# Fitting an antibody to PTS galactitol transporter subunit IIB

The target is PTS galactitol transporter subunit IIB, from the Terrabacteria group: MKTIVVACGGGVATSQTCAVKLADLLEKNGISPSEFRIEAININSMPQYEKVADIYVSICGEGEKEFDLPTFNGVPFITGMGAEEELQKILEEFRK

The starting binder is an antibody Fv: VH: QVQLQESGPGLVKPSETLSLTCTVSGFSVTDPLLHWVRQAPGKGLEWLGVIIHTGRAYYNTPFTSRLTISVDTSKNQFSLKLSSVTAADTAVYYCAREDQFSLDHWGQGTLVTVSS VL: EIVLTQSPDFQSVTPKEKVTITCRASQSVDRFLHWYQQKPDQSPKLLIKHASTLESGIPSRFSGSGSGTDFTLTINSLEAEDAATYYCQQSYKKPFTFGQGTKLEIK

Folding the sequences together gives this model.
Amino acid sequence: MKTIVVACGGGVATSQTCAVKLADLLEKNGISPSEFRIEAININSMPQYEKVADIYVSICGEGEKEFDLPTFNGVPFITGMGAEEELQKILEEFRK
Amino acid sequence: QVQLQESGPGLVKPSETLSLTCTVSGFSVTDPLLHWVRQAPGKGLEWLGVIIHTGRAYYNTPFTSRLTISVDTSKNQFSLKLSSVTAADTAVYYCAREDQFSLDHWGQGTLVTVSS
Amino acid sequence: EIVLTQSPDFQSVTPKEKVTITCRASQSVDRFLHWYQQKPDQSPKLLIKHASTLESGIPSRFSGSGSGTDFTLTINSLEAEDAATYYCQQSYKKPFTFGQGTKLEIK
């Protein structure tokens, strides 16, 4: 089980939107729902997730340098533009 | 409760700029994704664009040179400006909130007529 | 751009009958396909999100199915109030696009 944290400074709605798309793409690429959990949060909650998260997906670039985690861009999952490229990077990390 | 309401002039002259405001309540414009959609009389729905909380906007391809979507967080408002209008821009204009990829709340719509 | 093609464009239907409307996407949109109802002189209203999830407050006679490129909106036991135009919409990839619409009338 890997924990993916999706975070943004504007609120939770954008993080939830990204999380929905990312979960769908992971499943279509052969990752069972039992292999991951996605937590969509406001960035202010990130410190309580830092030690339990395996992957950080940042939407607005906040906290990328503050957390010692593999970090990826969440915007492509909201827009659908460049989503396949960013997904591939996440899949490579997920399989480590 | 979540509400969206469009406002602006109902008549705009050709070659001028169409300017509309969407006033929202029951949620903050800094959190959800906010869309503009239009519908020409007797026609289908046409997506114009979206603004995300970072202030970045994404426009439908035919409108990239003429359309600006912006947000004023202090007033809980977002705006549409469409420059160089013609009669083809006559439509009902809707603002809508996205929740996880679907447009779950819509304004009542405002008709804008482009005529001399 | 992803083109959505609905079928039929128009249908005249007897109350209490089952109605099926289809939406075909020009490329896969996964489950990111939504259905809206628009009555004359009203705003569109979300019915079905993510292909098959009924929006809160929508009658259970409405259902959606499909994924990828082929989607269906079903109205079981049509009511007179269901006379409207129905649109599918994809949100898989910007620009978001709508189908051309299906107008339902009651006989």
């Amino acid at each position: 089980m890997k924990t993916i944290v999706v975070a943004c400074g504007g609120g939770v709605a954008t993080s939830q939107t990204c999380a929905v798309k990312l979960a769908d793409l992971l499943e279509k690429n052969g990752i069972s729902p039992s292999e991951f959990r996605i937590e969509a949060i406001n960035i202010n909650s990130m410190p309580q997730y830092e030690k339990v998260a395996d992957i950080y997906v940042s939407i607005c670039g906040e906290g990328e340098k503050e957390f010692d985690l593999p970090t990826f861009n969440g915007v492509p999952f909201i827009t659908g533009m460049g989503a396949e490229e960013e997904l591939q990077k996440i899949l490579e990390e997920f399989r480590k | 409760q979540v509400q969206l309401q469009e406002s602006g002039p109902g008549l705009v002259k050709p070659s001028e700029t169409l300017s509309l405001t969407c006033t929202v309540s029951g949620f903050s414009v800094t959190d959800p994704l906010l869309h503009w959609v239009r519908q020409a009389p007797g026609k289908g729905l046409e997506w114009l664009g979206v603004i995300i909380h970072t202030g970045r906007a994404y426009y439908n391809t035919p409108f990239t040179s003429r359309l600006t979507i912006s947000v004023d967080t202090s007033k809980n408002q977002f705006s549409l400006k469409l420059s160089s209008v013609t009669a083809a821009d006559t439509a009902v204009y809707y603002c809508a909130r996205e929740d996880q990829f679907s447009l779950d709340h819509w304004g009542q719509g405002t008709l804008v007529t482009v005529s001399s | 751009e992803i083109v959505l093609t609905q079928s039929p464009d128009f249908q005249s239907v007897t109350p209490k009958e089952k109605v099926t409307i289809t939406c075909r996407a020009s490329q896969s949109v996964d489950r990111f396909l939504h259905w809206y109802q628009q009555k004359p002189d009203q705003s569109p209203k979300l019915l079905i999100k993510h292909a098959s999830t009924l929006e809160s407050g929508i009658p259970s006679r409405f259902s959606g199915s499909g994924s990828g490129t082929d989607f269906t909106l079903t109205i079981n036991s049509l009511e007179a109030e269901d006379a409207a135009t129905y649109y599918c919409q994809q949100s898989y990839k910007k620009p978001f696009t709508f189908g051309q619409g299906t107008k339902l009338e009651i006989k």

The target site spans a glycine-rich loop (G9 to V12), a helix face running from A13 to K28, and a patch around I78 and T79. Antibody residues are marked heavy or light, and numbering is sequential along each chain. All structures and effects here are model predictions, untested by experiment.

Each mutant is built on the best design so far and compared with it.

## Along the helix and beside the loop

What does heavy Q100N + light K93E do? Heavy Q100 rests against target Q16 and V20, while light K93 grazes target T79 and G80.

Prediction: The pair is computed to be strongly unfavorable. No reliable binding pose emerges, so contacts cannot tell us whether the shorter amide or the charge reversal is responsible.

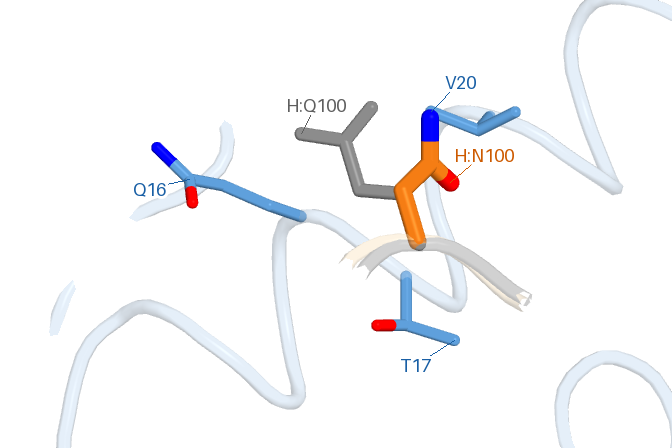
Heavy Q100N overlaid on the earlier pose, with the old side chain gray, the new one orange, and target Q16, T17 and V20 blue. Each close-up shows one of several predicted models, with close polar atoms joined by dashes; the text counts only contacts that most of the models share.

What about light F32Y? The phenylalanine lies against target K21 and D24.

Prediction: Computed to be strongly favorable, this mutant becomes the best design so far. Tyrosine keeps the contact with target K21 and hydrogen-bonds to D24. Its hydroxyl probably suits the carboxylate better than a bare ring edge does. Elsewhere, heavy D31 gains a hydrogen bond to the target V12 backbone.

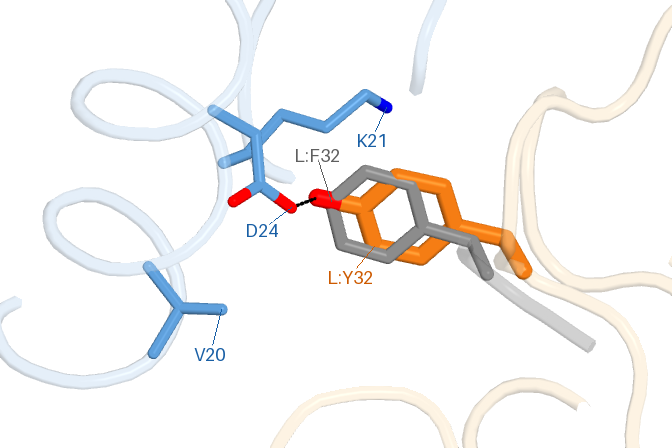
Light F32Y with target V20, K21 and D24.

How does heavy P32G fare? The proline has no lasting contact with the target.

Prediction: The replacement is computed to be highly unfavorable. Glycine only brushes target A13, and the contacts do not explain the drop.

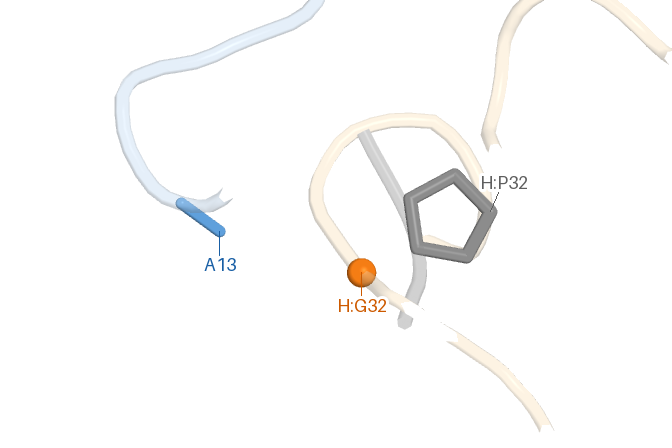
Heavy P32G beside target A13.

What follows from heavy T30V + light Y32F? Heavy T30 skims target G10, while light Y32 meets target K21 and hydrogen-bonds to D24.

Prediction: The computed effect is strongly unfavorable, with no dependable pose. Losing the tyrosine hydroxyl probably contributes, given the earlier comparison, though the valine may also cost something.

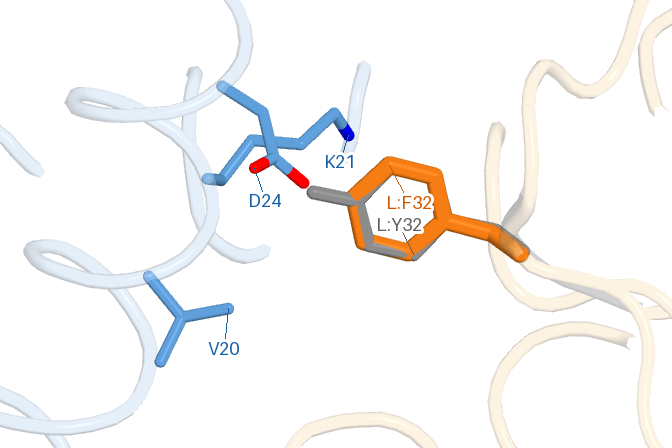
Light Y32F overlaid on the earlier pose, with target V20, K21 and D24.

## Around the heavy-chain loops

What happens with heavy D31P? The aspartate sits against target G11 and hydrogen-bonds to the backbone of V12 and A13.

Prediction: This mutant is computed to be very unfavorable. The antibody adopts another pose, where the proline makes no steady contact. A carboxylate can accept hydrogen bonds from a loop's backbone NH groups, and the proline ring likely removes that anchor.

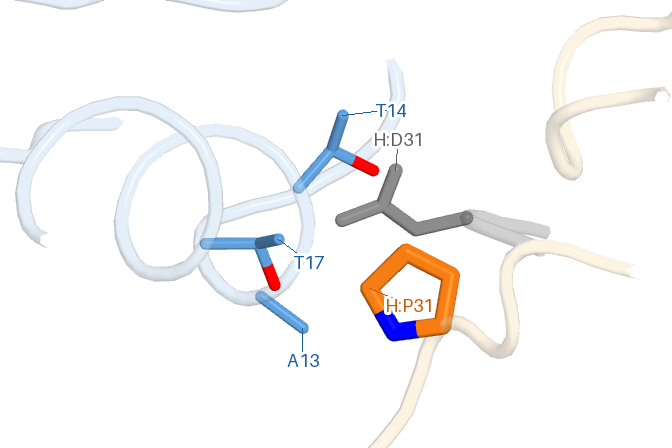
Heavy D31P with target A13, T14 and T17, the old binder overlaid on the new pose.

And heavy H53F + light Y32M? Heavy H53 nestles against target C8, G9 and G10, and light Y32 engages target K21 and D24.

Prediction: Together they are computed to be strongly unfavorable, and the antibody cannot be placed with confidence. Both replacements remove hydrogen-bonding groups, which may matter, but their effects cannot be separated.

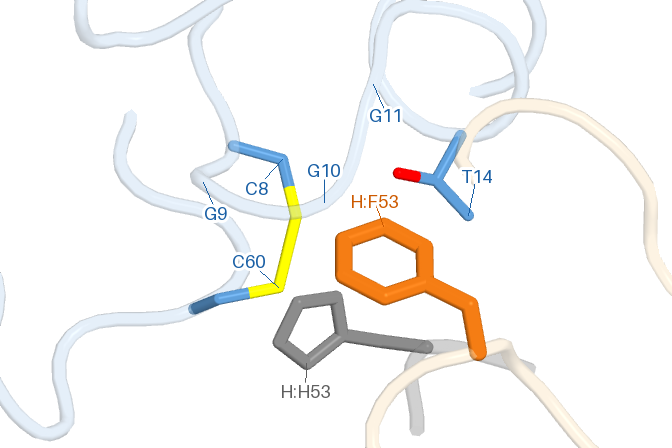
Heavy H53F overlaid on the earlier pose, with target C8 to G11, T14 and C60.

Does heavy E98N make a difference? The glutamate only just reaches target T17.

Prediction: It does, and the computed change is highly unfavorable. In an altered pose, the asparagine hydrogen-bonds to target E27. The faint original contact explains little, so the glutamate may help through its charge or by supporting the loop's shape.

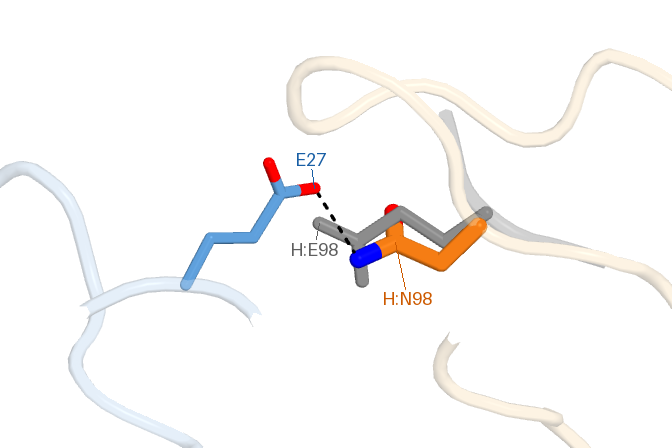
Heavy E98N with target E27, the old binder overlaid on the new pose.

What comes of heavy Y58E + heavy F101P? Heavy Y58 leans on target T79, while heavy F101 sits among target T17, V20, K21 and I78.

Prediction: The combination is computed to be strongly unfavorable and yields no trustworthy pose. Removing both aromatic rings probably sacrifices packing, and proline may also distort its loop.

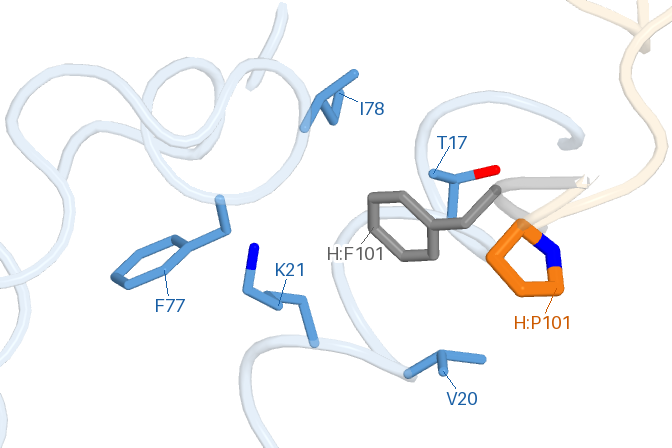
Heavy F101P overlaid on the earlier pose, with target T17, V20, K21, F77 and I78.

How about heavy F101L + light Y32F? Heavy F101 spans the target helix and I78, and light Y32 touches target K21 and bonds to D24.

Prediction: This pair is computed to be very unfavorable. Leucine still touches target T17 and K21 but loses V20 and I78. Light F32 contacts target V20, K21 and D24 without the hydrogen bond. Both the reduced reach and the missing hydroxyl plausibly count.

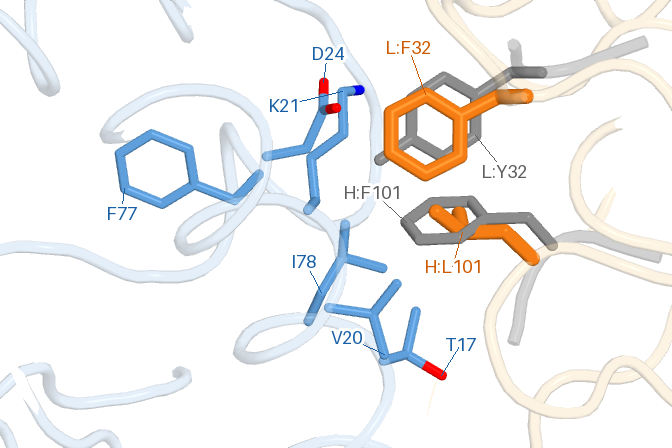
Heavy F101L + light Y32F with target T17, V20, K21, D24, F77 and I78.

Where does heavy T30H + heavy Y58H lead? Heavy T30 lightly touches target G10, and heavy Y58 rests on target T79.

Prediction: The mutant is computed to be unfavorable. The pose changes, and neither histidine holds a steady target contact. Lost packing on target T79 may be part of the reason.

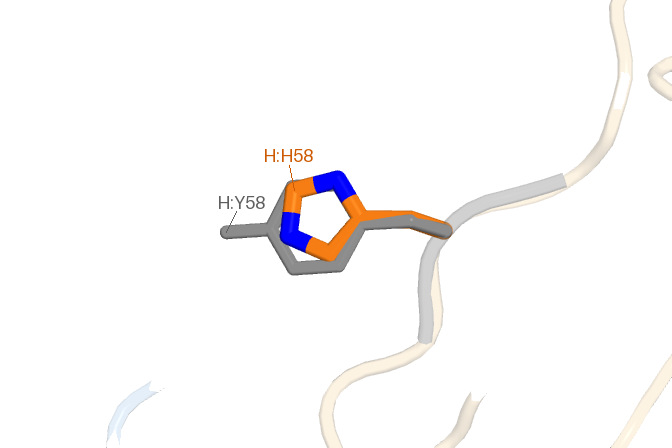
Heavy Y58H, the old binder overlaid on the new pose, with no target residue near enough to draw.

What is the effect of heavy D31S + heavy F101R? Heavy D31 bonds to the backbone of target V12 and A13, while heavy F101 contacts target T17, V20, K21 and I78.

Prediction: Computed to be strongly unfavorable, this pair has no reliable pose. Serine gives up the charge at the loop, and arginine would bring positive charge to a largely nonpolar patch beside target K21. Either could be costly.

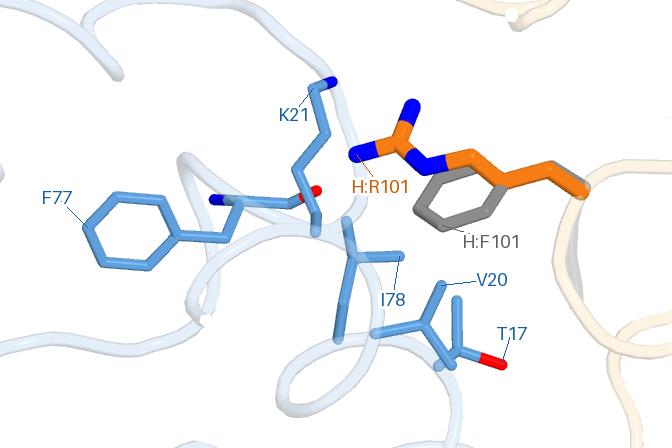
Heavy F101R overlaid on the earlier pose, with target T17, V20, K21, F77 and I78.

## The third light loop and the first heavy loop

What does heavy Y58W + light Y92D bring? Heavy Y58 touches target T79. Light Y92 lies against target K21 and hydrogen-bonds to it through its own backbone.

Prediction: The pair is computed to be favorable, and both replacements carry forward. Tryptophan reaches target V75 as well as T79, while aspartate keeps the backbone bond and adds a salt bridge to target K21. Broader packing, charge pairing or both could explain the gain.

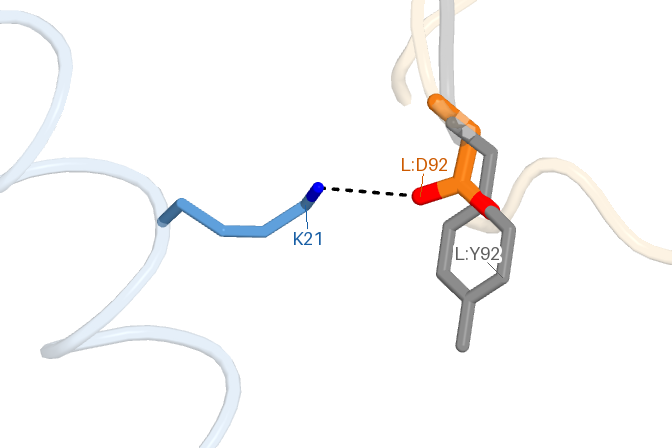
Light Y92D with target K21.

How does heavy L33D + heavy Q100D turn out? Heavy L33 contacts target I78, and heavy Q100 contacts target V20.

Prediction: The computed result is highly unfavorable, with no convincing pose. Carboxylates are costly to strip of water, and these nonpolar neighbors probably offer little in return.

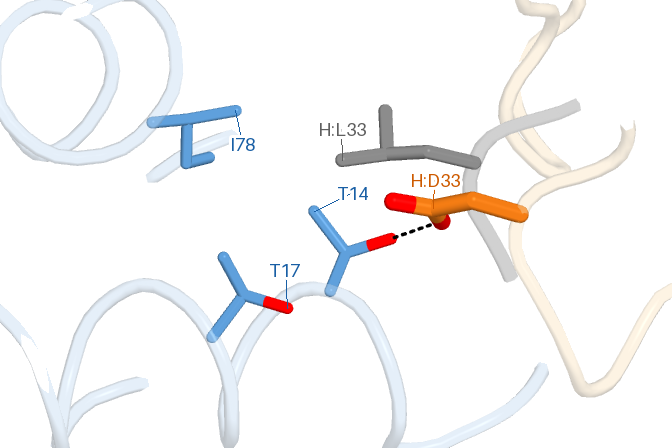
Heavy L33D with target T14, T17 and I78.

What about heavy P32G + light K94M? Heavy P32 now grazes target A13 and T14. Light K94 hydrogen-bonds to the target I78 backbone, rests on T79 and shares a backbone-to-backbone bond with it.

Prediction: This mutant is computed to be favorable and becomes the best design so far. Methionine keeps both contacts with target T79 but loses the I78 bond, while glycine brushes target A13. Nearby, heavy T30 trades its bond to target G10 for a backbone bond with G11, and heavy L33 settles against target A13 and T14.

A small loop adjustment may help, as may an uncharged side chain near target T79. Heavy P32G alone is strongly unfavorable in an earlier background, but other positions differ there too, so neither replacement can take sole credit.

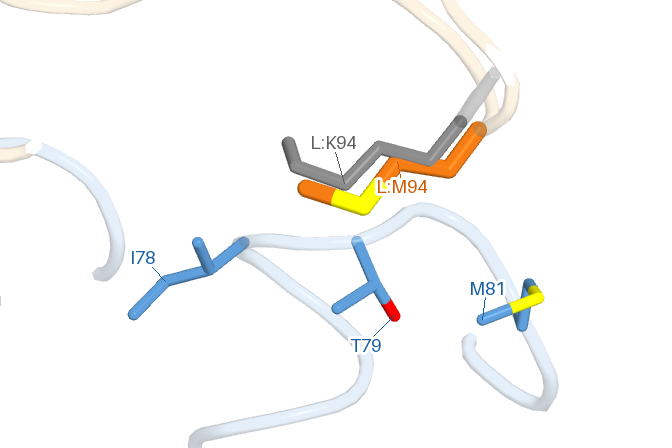
Light K94M with target I78, T79 and M81.

What happens with heavy L33N + heavy Q100A? Heavy L33 lies against target A13 and T14, and heavy Q100 against target V20.

Prediction: These replacements are computed to be unfavorable. Asparagine hydrogen-bonds to target T14, but alanine hardly reaches target T17 and V20. Heavy T30 and D31 also lose their bonds to target G11 and V12, respectively. The new bond apparently cannot repay those losses.

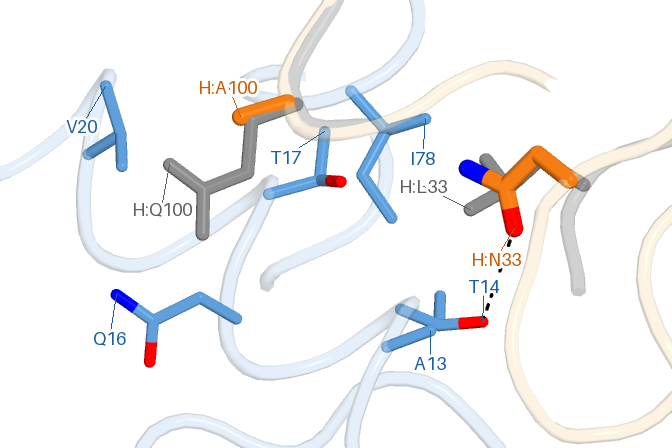
Heavy L33N + heavy Q100A with target A13, T14, Q16, T17, V20 and I78.

## The whole interface

The best design overall carries heavy P32G + heavy Y58W + light F32Y + light Y92D + light K94M. This set is computed to be strongly favorable relative to the start, with a confidently modelled interface.

Its sequence is: VH: QVQLQESGPGLVKPSETLSLTCTVSGFSVTDGLLHWVRQAPGKGLEWLGVIIHTGRAWYNTPFTSRLTISVDTSKNQFSLKLSSVTAADTAVYYCAREDQFSLDHWGQGTLVTVSS VL: EIVLTQSPDFQSVTPKEKVTITCRASQSVDRYLHWYQQKPDQSPKLLIKHASTLESGIPSRFSGSGSGTDFTLTINSLEAEDAATYYCQQSDKMPFTFGQGTKLEIK

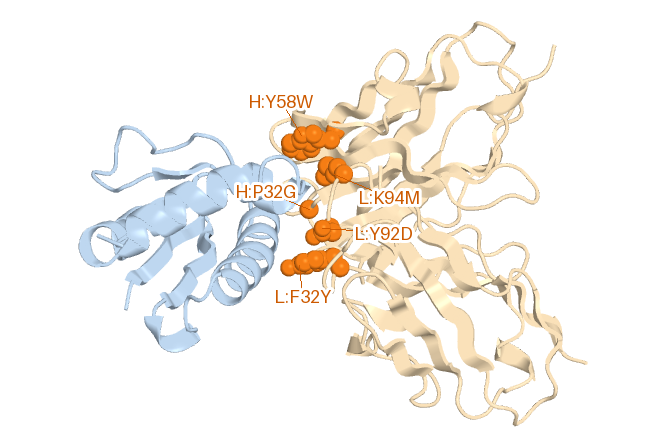
The final complex, with the target pale blue, the binder pale orange, and side chains that differ from the start as orange spheres.

Along the target helix, the predictions favor matched polar partners. The clearest case is tyrosine at light 32, bonding to target D24. Salt bridges also join light D92 to target K21, light R31 to target D24 and light D30 to target K28, though the last two are never varied.

At the glycine-rich loop, they favor aspartate at heavy 31 to accept backbone hydrogen bonds, with heavy H53 and L33 packed nearby. Aromatic rings appear to suit heavy 101, between target V20 and I78, and heavy 58, over target V75 and T79. Light M94 also meets target T79 and is favored together with heavy G32. Most of these preferences rest on paired replacements.

The predictions argue against removing the light Y32 hydroxyl, placing proline at heavy 31, swapping heavy E98 for asparagine, and shortening or charging the packing side chains at heavy 33, 58, 100 and 101.